# Side-chain substitutions in a minibinder against a Planctomycetota sigma 54 modulation protein

The starting design was a helical minibinder of 63 residues, modelled against the sigma 54 modulation protein / S30EA ribosomal protein from Planctomycetota. The target sequence may represent a single domain of that protein.

Target: MRVLVSSSIDRFSASTRESVQDLLTGTLARFTPRIAEVSVLVSDENGPRGGVDKLCRVNVQIPGLGMVTTTGRHEKMMAAVHEAVRRAKKVVVSKLKRAQSLRERQRSKHEWLDTSGMDPEPLTS

Starting design: DLELLREGLEYAIEQLARRPAGRREARRFARLAARAERRGESTSRLVARYLMSLIDEMDRLDQ

Computed backbone of the complex, before any changes:
Amino acid sequence: MRVLVSSSIDRFSASTRESVQDLLTGTLARFTPRIAEVSVLVSDENGPRGGVDKLCRVNVQIPGLGMVTTTGRHEKMMAAVHEAVRRAKKVVVSKLKRAQSLRERQRSKHEWLDTSGMDPEPLTS
Amino acid sequence: DLELLREGLEYAIEQLARRPAGRREARRFARLAARAERRGESTSRLVARYLMSLIDEMDRLDQ
Repeated sequence: MRVLVSSSIDRFSASTRESVQDLLTGTLARFTPRIAEVSVLVSDENGPRGGVDKLCRVNVQIPGLGMVTTTGRHEKMMAAVHEAVRRAKKVVVSKLKRAQSLRERQRSKHEWLDTSGMDPEPLTS
Repeated sequence: DLELLREGLEYAIEQLARRPAGRREARRFARLAARAERRGESTSRLVARYLMSLIDEMDRLDQ
């Protein structure tokens, strides 16, 4: 699982970047075999003071299931990050759970042709 | 930098505390964070690990 963190905010330090990378890696660690890439963009909407002006967008690439995109908005940068990551985890869990249910139905449909435990040959090249 | 992460941690603790079953755990995380600050051990990595644990706990409660 590759984790990419980018920001359009000038005060996004190297230590903050590393902390966000650790947060994503740890939060999604158990899904690592199913995730090709996670990217995070943090930006500032430059609104008037007193509003929600930080945006965090999380994109999770899941081979076979497409991309999950979630956002978080808050006046505090790390709160926006927290919300986007939390929502991303929830959507990833939901998509993987739905995909497993579909495989379960397909196995039941092909039960009469099935040799239990055999997977189709993976695509190569 | 640590100040930004600390603000995020406080936000996450508040969100956990808003859940009926999360108040006790939210208080535990608040005490851990305060203790780490008093001992001069509050680093960006520690705060990020607390944030990760808080996300996991909220996810468990929302299921």

All structures and binding effects described here were predicted by a model, and none is an experimental finding.

The binder laid its first and third helices against a largely helical face of the target. On helix 1, binder L4, L5 and E7 met target S19 and the stretch from K76 to M78, while binder Y11 and A12 lay by target H82. On helix 3, binder M52, I55 and M58 made packing contacts, and binder D56, D59 and D62 formed salt bridges with target K89 or R86. Each mutant was made from, and compared with, the current lead, initially the starting design.

## 1. Y11→L

Y11→L, in helix 1, was computed to be strongly unfavorable. The tyrosine had rested against target H74, A79, H82 and E83 and formed a hydrogen bond with E83, whereas the mutant could not be placed reliably. Leucine is hydrophobic but has neither the broad ring nor the hydroxyl, and the loss of one or both probably explained the result.

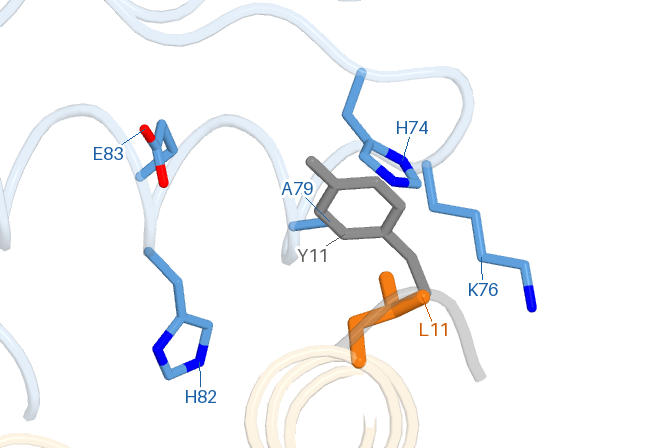
Y11→L beside target H74, K76, A79, H82 and E83, with the old side chain in gray, the new one in orange and target residues in blue. In every panel, a dashed line is a polar contact in that particular model; the text counts only contacts that most of the models share.

## 2. I55→Q

The modelled interface deteriorated with I55→Q in helix 3. The isoleucine had lain against target H82 and R86, and no dependable binding mode emerged with glutamine. A polar amide is costly to bury without hydrogen-bond partners, which suggested that this position needed a nonpolar side chain.

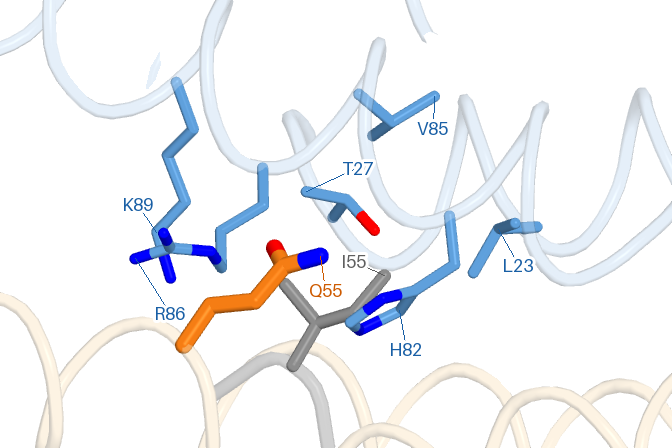
I55→Q among target L23, T27, H82, V85, R86 and K89.

## 3. A48→G

A48→G, also in helix 3, was predicted to weaken binding. The alanine had only grazed target L23, yet the mutant's placement was uncertain. Glycine removes the methyl group and makes the backbone more flexible, so lost packing and a less stable helix were both plausible causes.

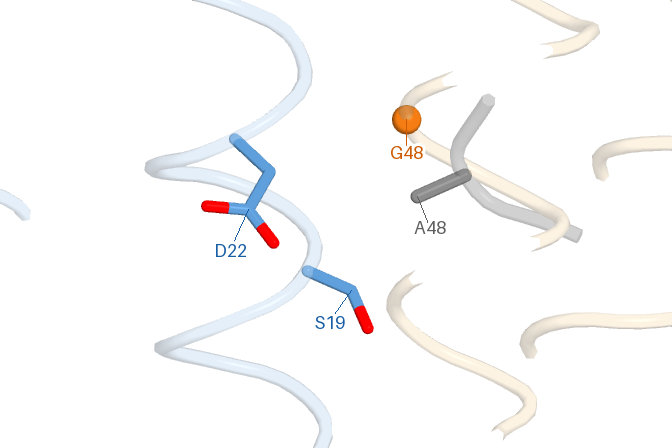
A48→G with target S19 and D22.

## 4. R45→L

The R45→L mutant was inferior by the score. This helix 3 arginine had made marginal contact with target D22, and the model found no convincing arrangement for the leucine variant. Even a loose approach to an aspartate may have supplied an electrostatic attraction that leucine could not replace.

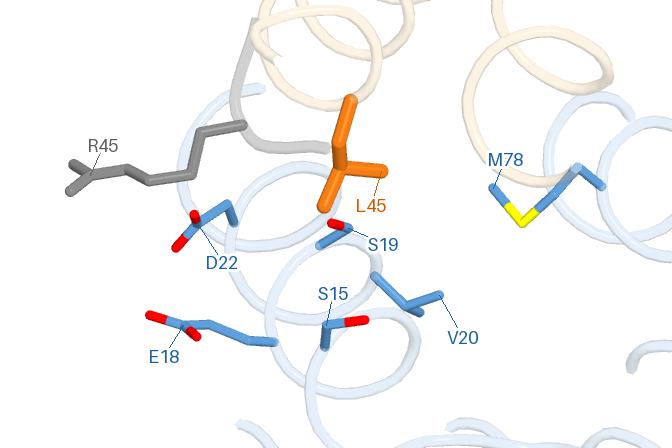
R45→L, laid onto the earlier design's pose, with target S15, E18, S19, V20, D22 and M78.

## 5. D62→K

D62→K, near the end of helix 3, was predicted to weaken binding greatly. The aspartate had formed a salt bridge with target R86, and after the charge reversal the complex was poorly defined. Lysine presumably turned attraction into repulsion in a basic region of the target that also included K89 and K90.

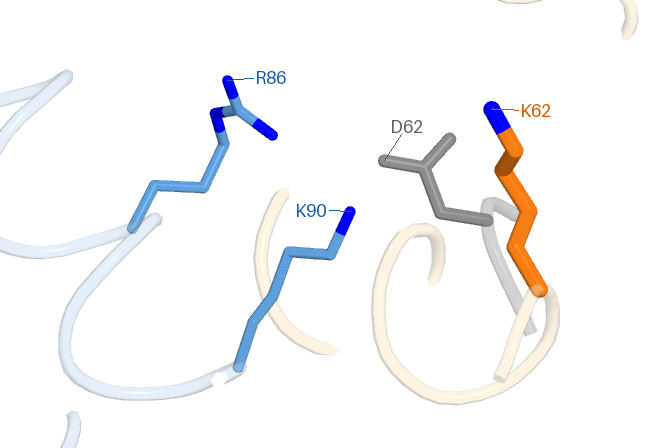
D62→K, superposed on the earlier design's pose, with target R86 and K90.

## 6. M52→I

With M52→I the modelled interface improved markedly, and this mutant replaced the starting design as the current lead. Both side chains reached from helix 3 to target L23 and G26, so a change of partners did not explain the gain. Isoleucine, being shorter and less flexible, may have fitted more snugly over the shallow surface at the glycine.

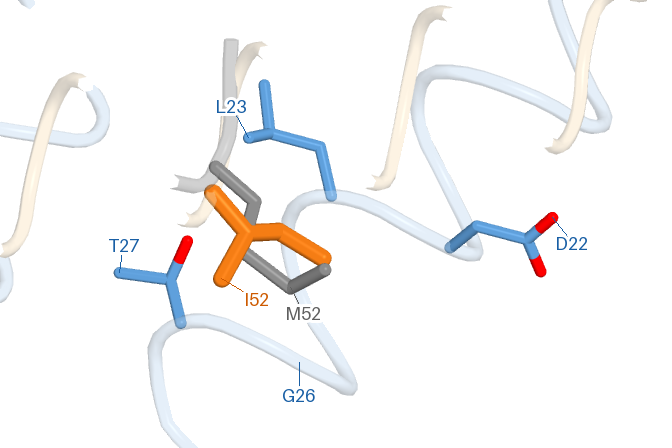
M52→I opposite target D22, L23, G26 and T27.

## 7. R19→D

The loop substitution R19→D was computed to be highly unfavorable. Binder R19 had sat near the like-charged target R86, but the aspartate gained no persistent contact there or elsewhere. Binder Y11 lost its hydrogen bond to target E83, and binder L5 exchanged target S19 and M78 for S15. Binder E3 gained a salt bridge with target R11, and binder S44 met target S19. Any relief of repulsion was apparently outweighed, perhaps by this rearrangement around helix 1.

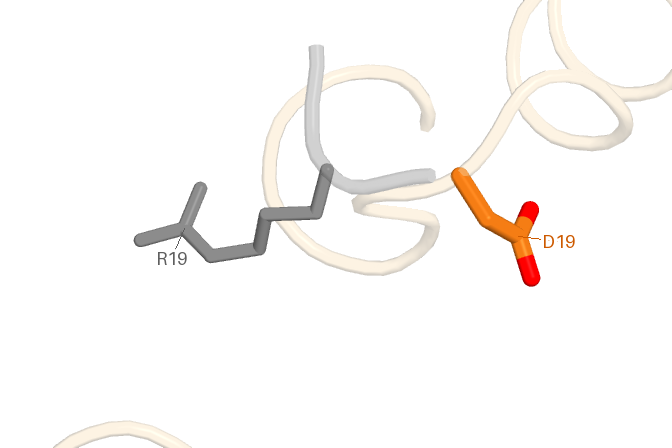
R19→D, with the old binder laid onto the new pose and no target residue near enough to be drawn.

## 8. D59→A

D59→A in helix 3 gave a mutant inferior to the current lead by the score. Alanine still touched target K89 but could not reproduce the aspartate's salt bridge with it. A new contact between binder I55 and target L23 did not compensate, which implied that the negative charge was useful here.

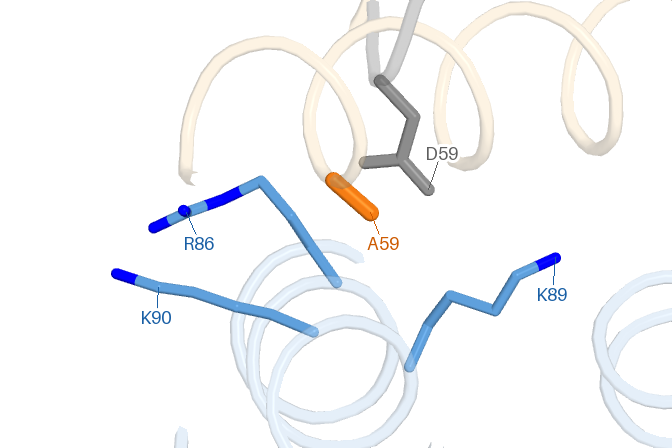
D59→A next to target R86, K89 and K90.

## 9. S44→I

The modelled interface deteriorated sharply with S44→I. The serine, early in helix 3, had brushed target S15 and S19, and the mutant had no trustworthy docked position. A bulky, branched side chain may have been difficult to accommodate against this polar edge of the site.

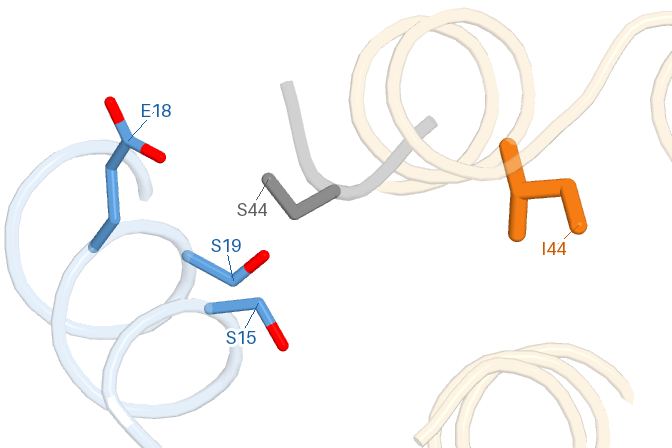
S44→I, placed on the earlier design's pose, with target S15, E18 and S19.

## 10. G8→V

G8→V in helix 1 was predicted to weaken binding. Valine pressed against target M78, which glycine had scarcely reached, but binder L5 lost target S19 and M78, and binder Y11 lost target H74. Binder E10 gained contact with target K76, and hydrogen bonds appeared from binder Y11 to target H82 and from binder E14 to target H74. The added bulk seemed to have reseated the helix, with new contacts that did not repay the losses.

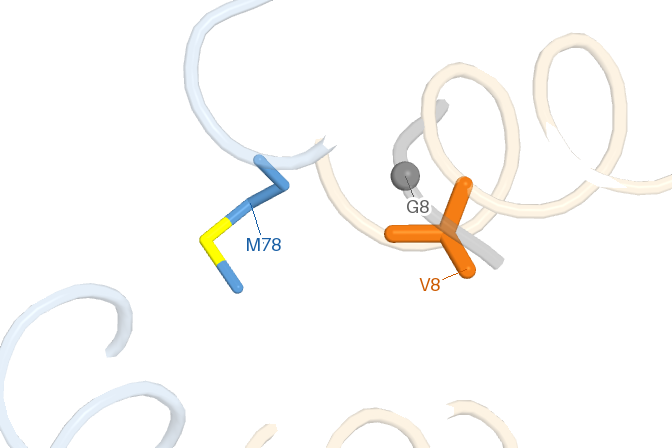
G8→V facing target M78.

## 11. S42→A + V47→Y + L51→M

The combination S42→A + V47→Y + L51→M was computed to be favorable, and all three substitutions joined I52 in the current lead. Binder positions 42, in a loop, and 47, in helix 3, had no lasting target contact before or after. At position 51, methionine retained a light touch on target L23 and added one on M78, while binder I55 lost contact with target V85. These small changes did not clearly explain the gain, and no single substitution could be credited.

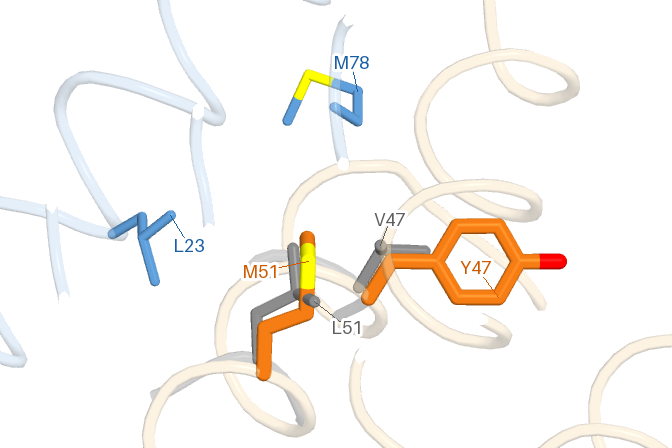
L51→M and V47→Y with target L23 and M78.

## 12. Y11→I + A12→Q + I52→L

The mutant carrying Y11→I + A12→Q + I52→L was far inferior by the score. It could not be docked with any certainty. The substitutions removed the ring and hydroxyl beside target H82 and E83, enlarged a small residue next to H82, and reshaped the side chain over target L23 and G26. Loss of the tyrosine was a likely contributor, given mutant 1, although the effects could not be separated.

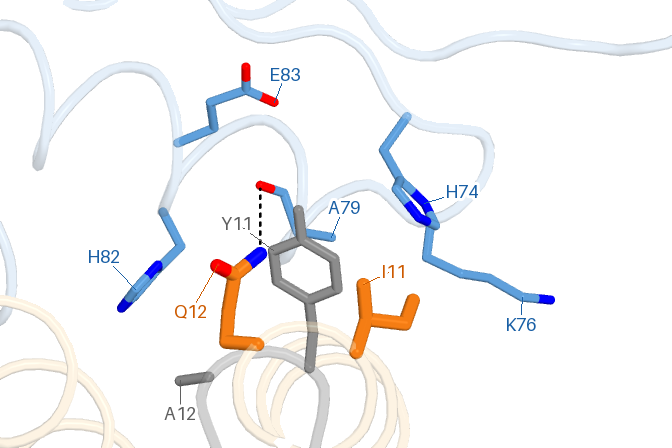
Y11→I and A12→Q with target H74, K76, A79, H82 and E83.

## 13. D1→Y

At the binder's N-terminus, D1→Y was computed to be unfavorable. The aspartate had skimmed target S13 and T16, whereas tyrosine found no consistent partner. Binder L5 gained contact with target T16, and binder S44 with target S15. The contacts offered no clear reason for the decline.

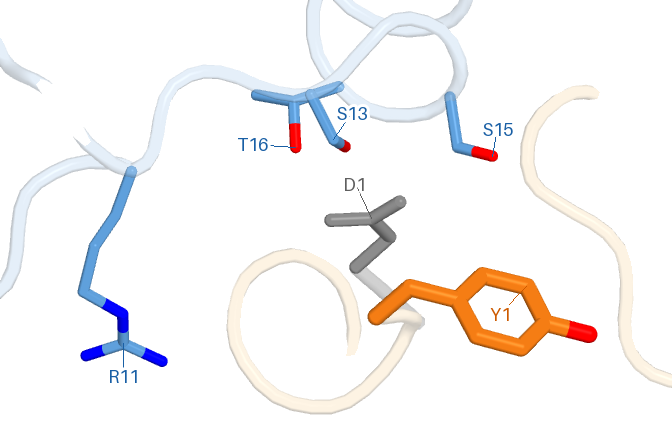
D1→Y near target R11, S13, S15 and T16.

## 14. L4→N + G8→L + I52→R

Together, L4→N + G8→L + I52→R were predicted to weaken binding severely. Binder L4 had lain against target R11 and M77, binder G8 close to target M78, and binder I52 over target L23 and G26. The mutant yielded no well-defined complex. Crowding at position 8 and a charge in the nonpolar contact at position 52 were both possible causes, but neither was isolated.

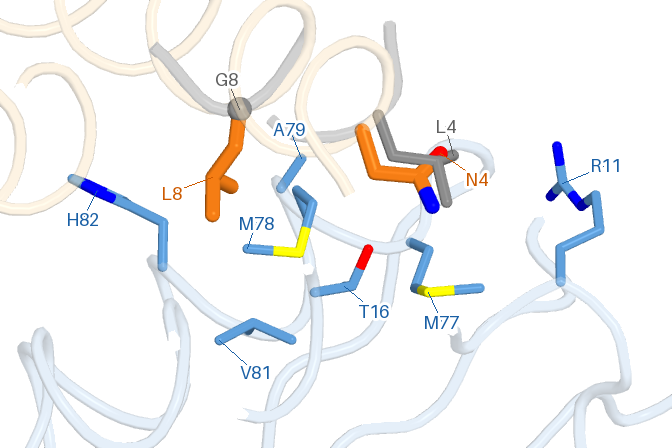
L4→N and G8→L, overlaid on the earlier design's pose, with target R11, T16, M77, M78, A79, V81 and H82.

## 15. A48→V

A48→V was superior by the score and was carried into the current lead. Alanine had made only glancing contact with target S19, D22 and L23, whereas valine settled against them. Binder I55 exchanged target R86 for V85, and the salt bridge of binder D59 moved from target K89 to R30. Taken with the glycine mutant, this suggested that position 48 faced a space that a modest hydrophobic side chain could usefully fill.

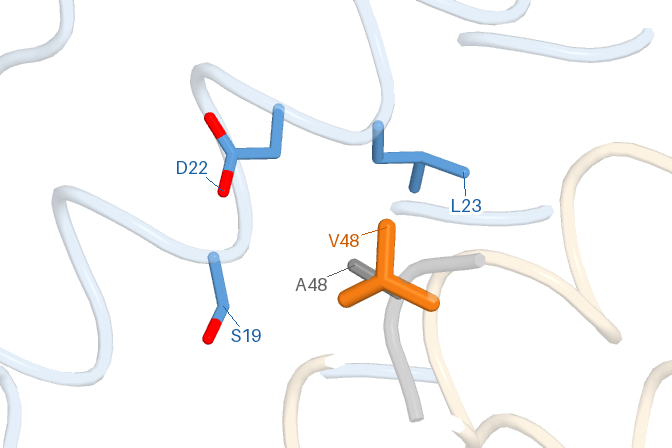
A48→V opposite target S19, D22 and L23.

## 16. I55→L

I55→L left predicted binding essentially unchanged, and the current lead was retained. Leucine preserved the contacts with target T27 and H82 and touched R86 in place of V85. Set beside the glutamine result, this suggested that hydrophobic character mattered more here than the exact branching.

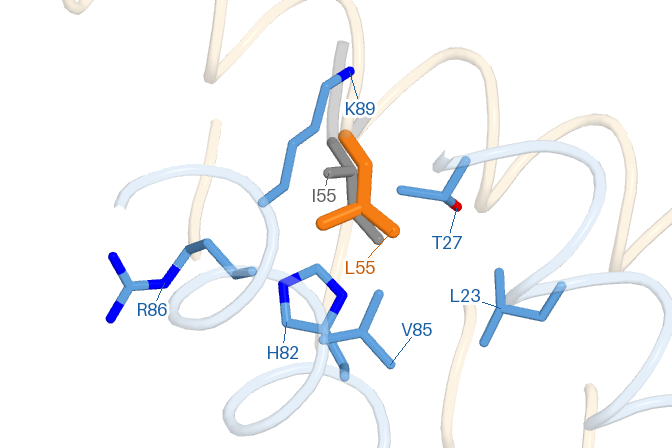
I55→L among target L23, T27, H82, V85, R86 and K89.

## 17. L4→N + E57→V + M58→E

L4→N + E57→V + M58→E was computed to be roughly neutral and was not carried forward. Binder L4 had by now only slight contact with target T16, M77 and M78, and asparagine rested against M77. In helix 3, position 57 remained without a regular partner, while glutamate at 58 lay against target R86 as methionine had. Binder M51 gained target H82, binder I55 gained target R86 and K89, and binder R19 was no longer close to target R86. The three positions appeared tolerant, although opposing effects could have cancelled.

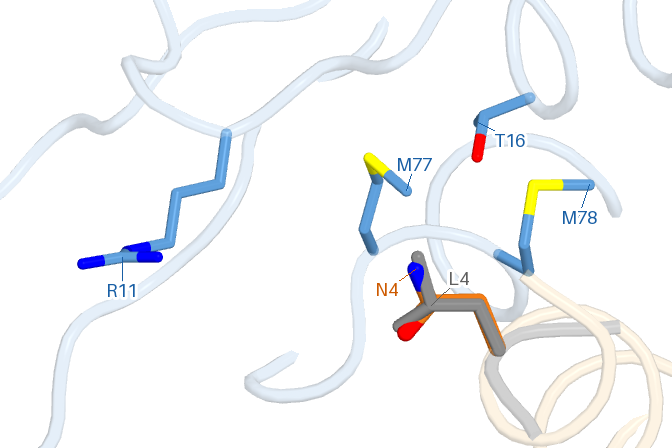
L4→N with target R11, T16, M77 and M78.

## The best design and the target's preferences

Mutant 15 was the best design overall, differing from the start by S42→A + V47→Y + A48→V + L51→M + M52→I. It was far superior to the starting design by the score, and its interface was predicted with confidence.

Final design: DLELLREGLEYAIEQLARRPAGRREARRFARLAARAERRGEATSRLYVRYMISLIDEMDRLDQ

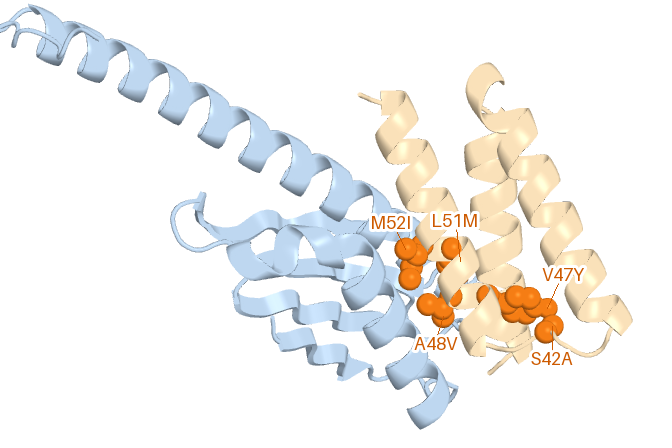
The whole final complex, with the target in pale blue, the binder in pale orange and side chains that differ from the start as orange spheres.

On binder helix 1, the predictions favored tyrosine at position 11, with its ring against target H74, A79 and H82 and a hydrogen bond to target E83. On helix 3 they favored a row of compact hydrophobic side chains: valine at 48 against target S19, D22 and L23, isoleucine at 52 over target L23 and G26, and isoleucine or leucine at 55 by target T27 and H82. Toward the C-terminus they favored acidic residues at 59 and 62, near the target's basic R30, R86 and K89. Binder D56 also paired with target K89 but was never varied.

The predictions disfavored an aliphatic replacement for binder Y11, a polar amide at 55, glycine at 48, and removal of the charge at 59 or its reversal at 62. They also preferred the original binder D1, R19 and R45 to the alternatives tried, despite their limited contacts. Added hydrophobic bulk was favored at position 48 but not at 8 or 44, where the small original residues were predicted to serve better.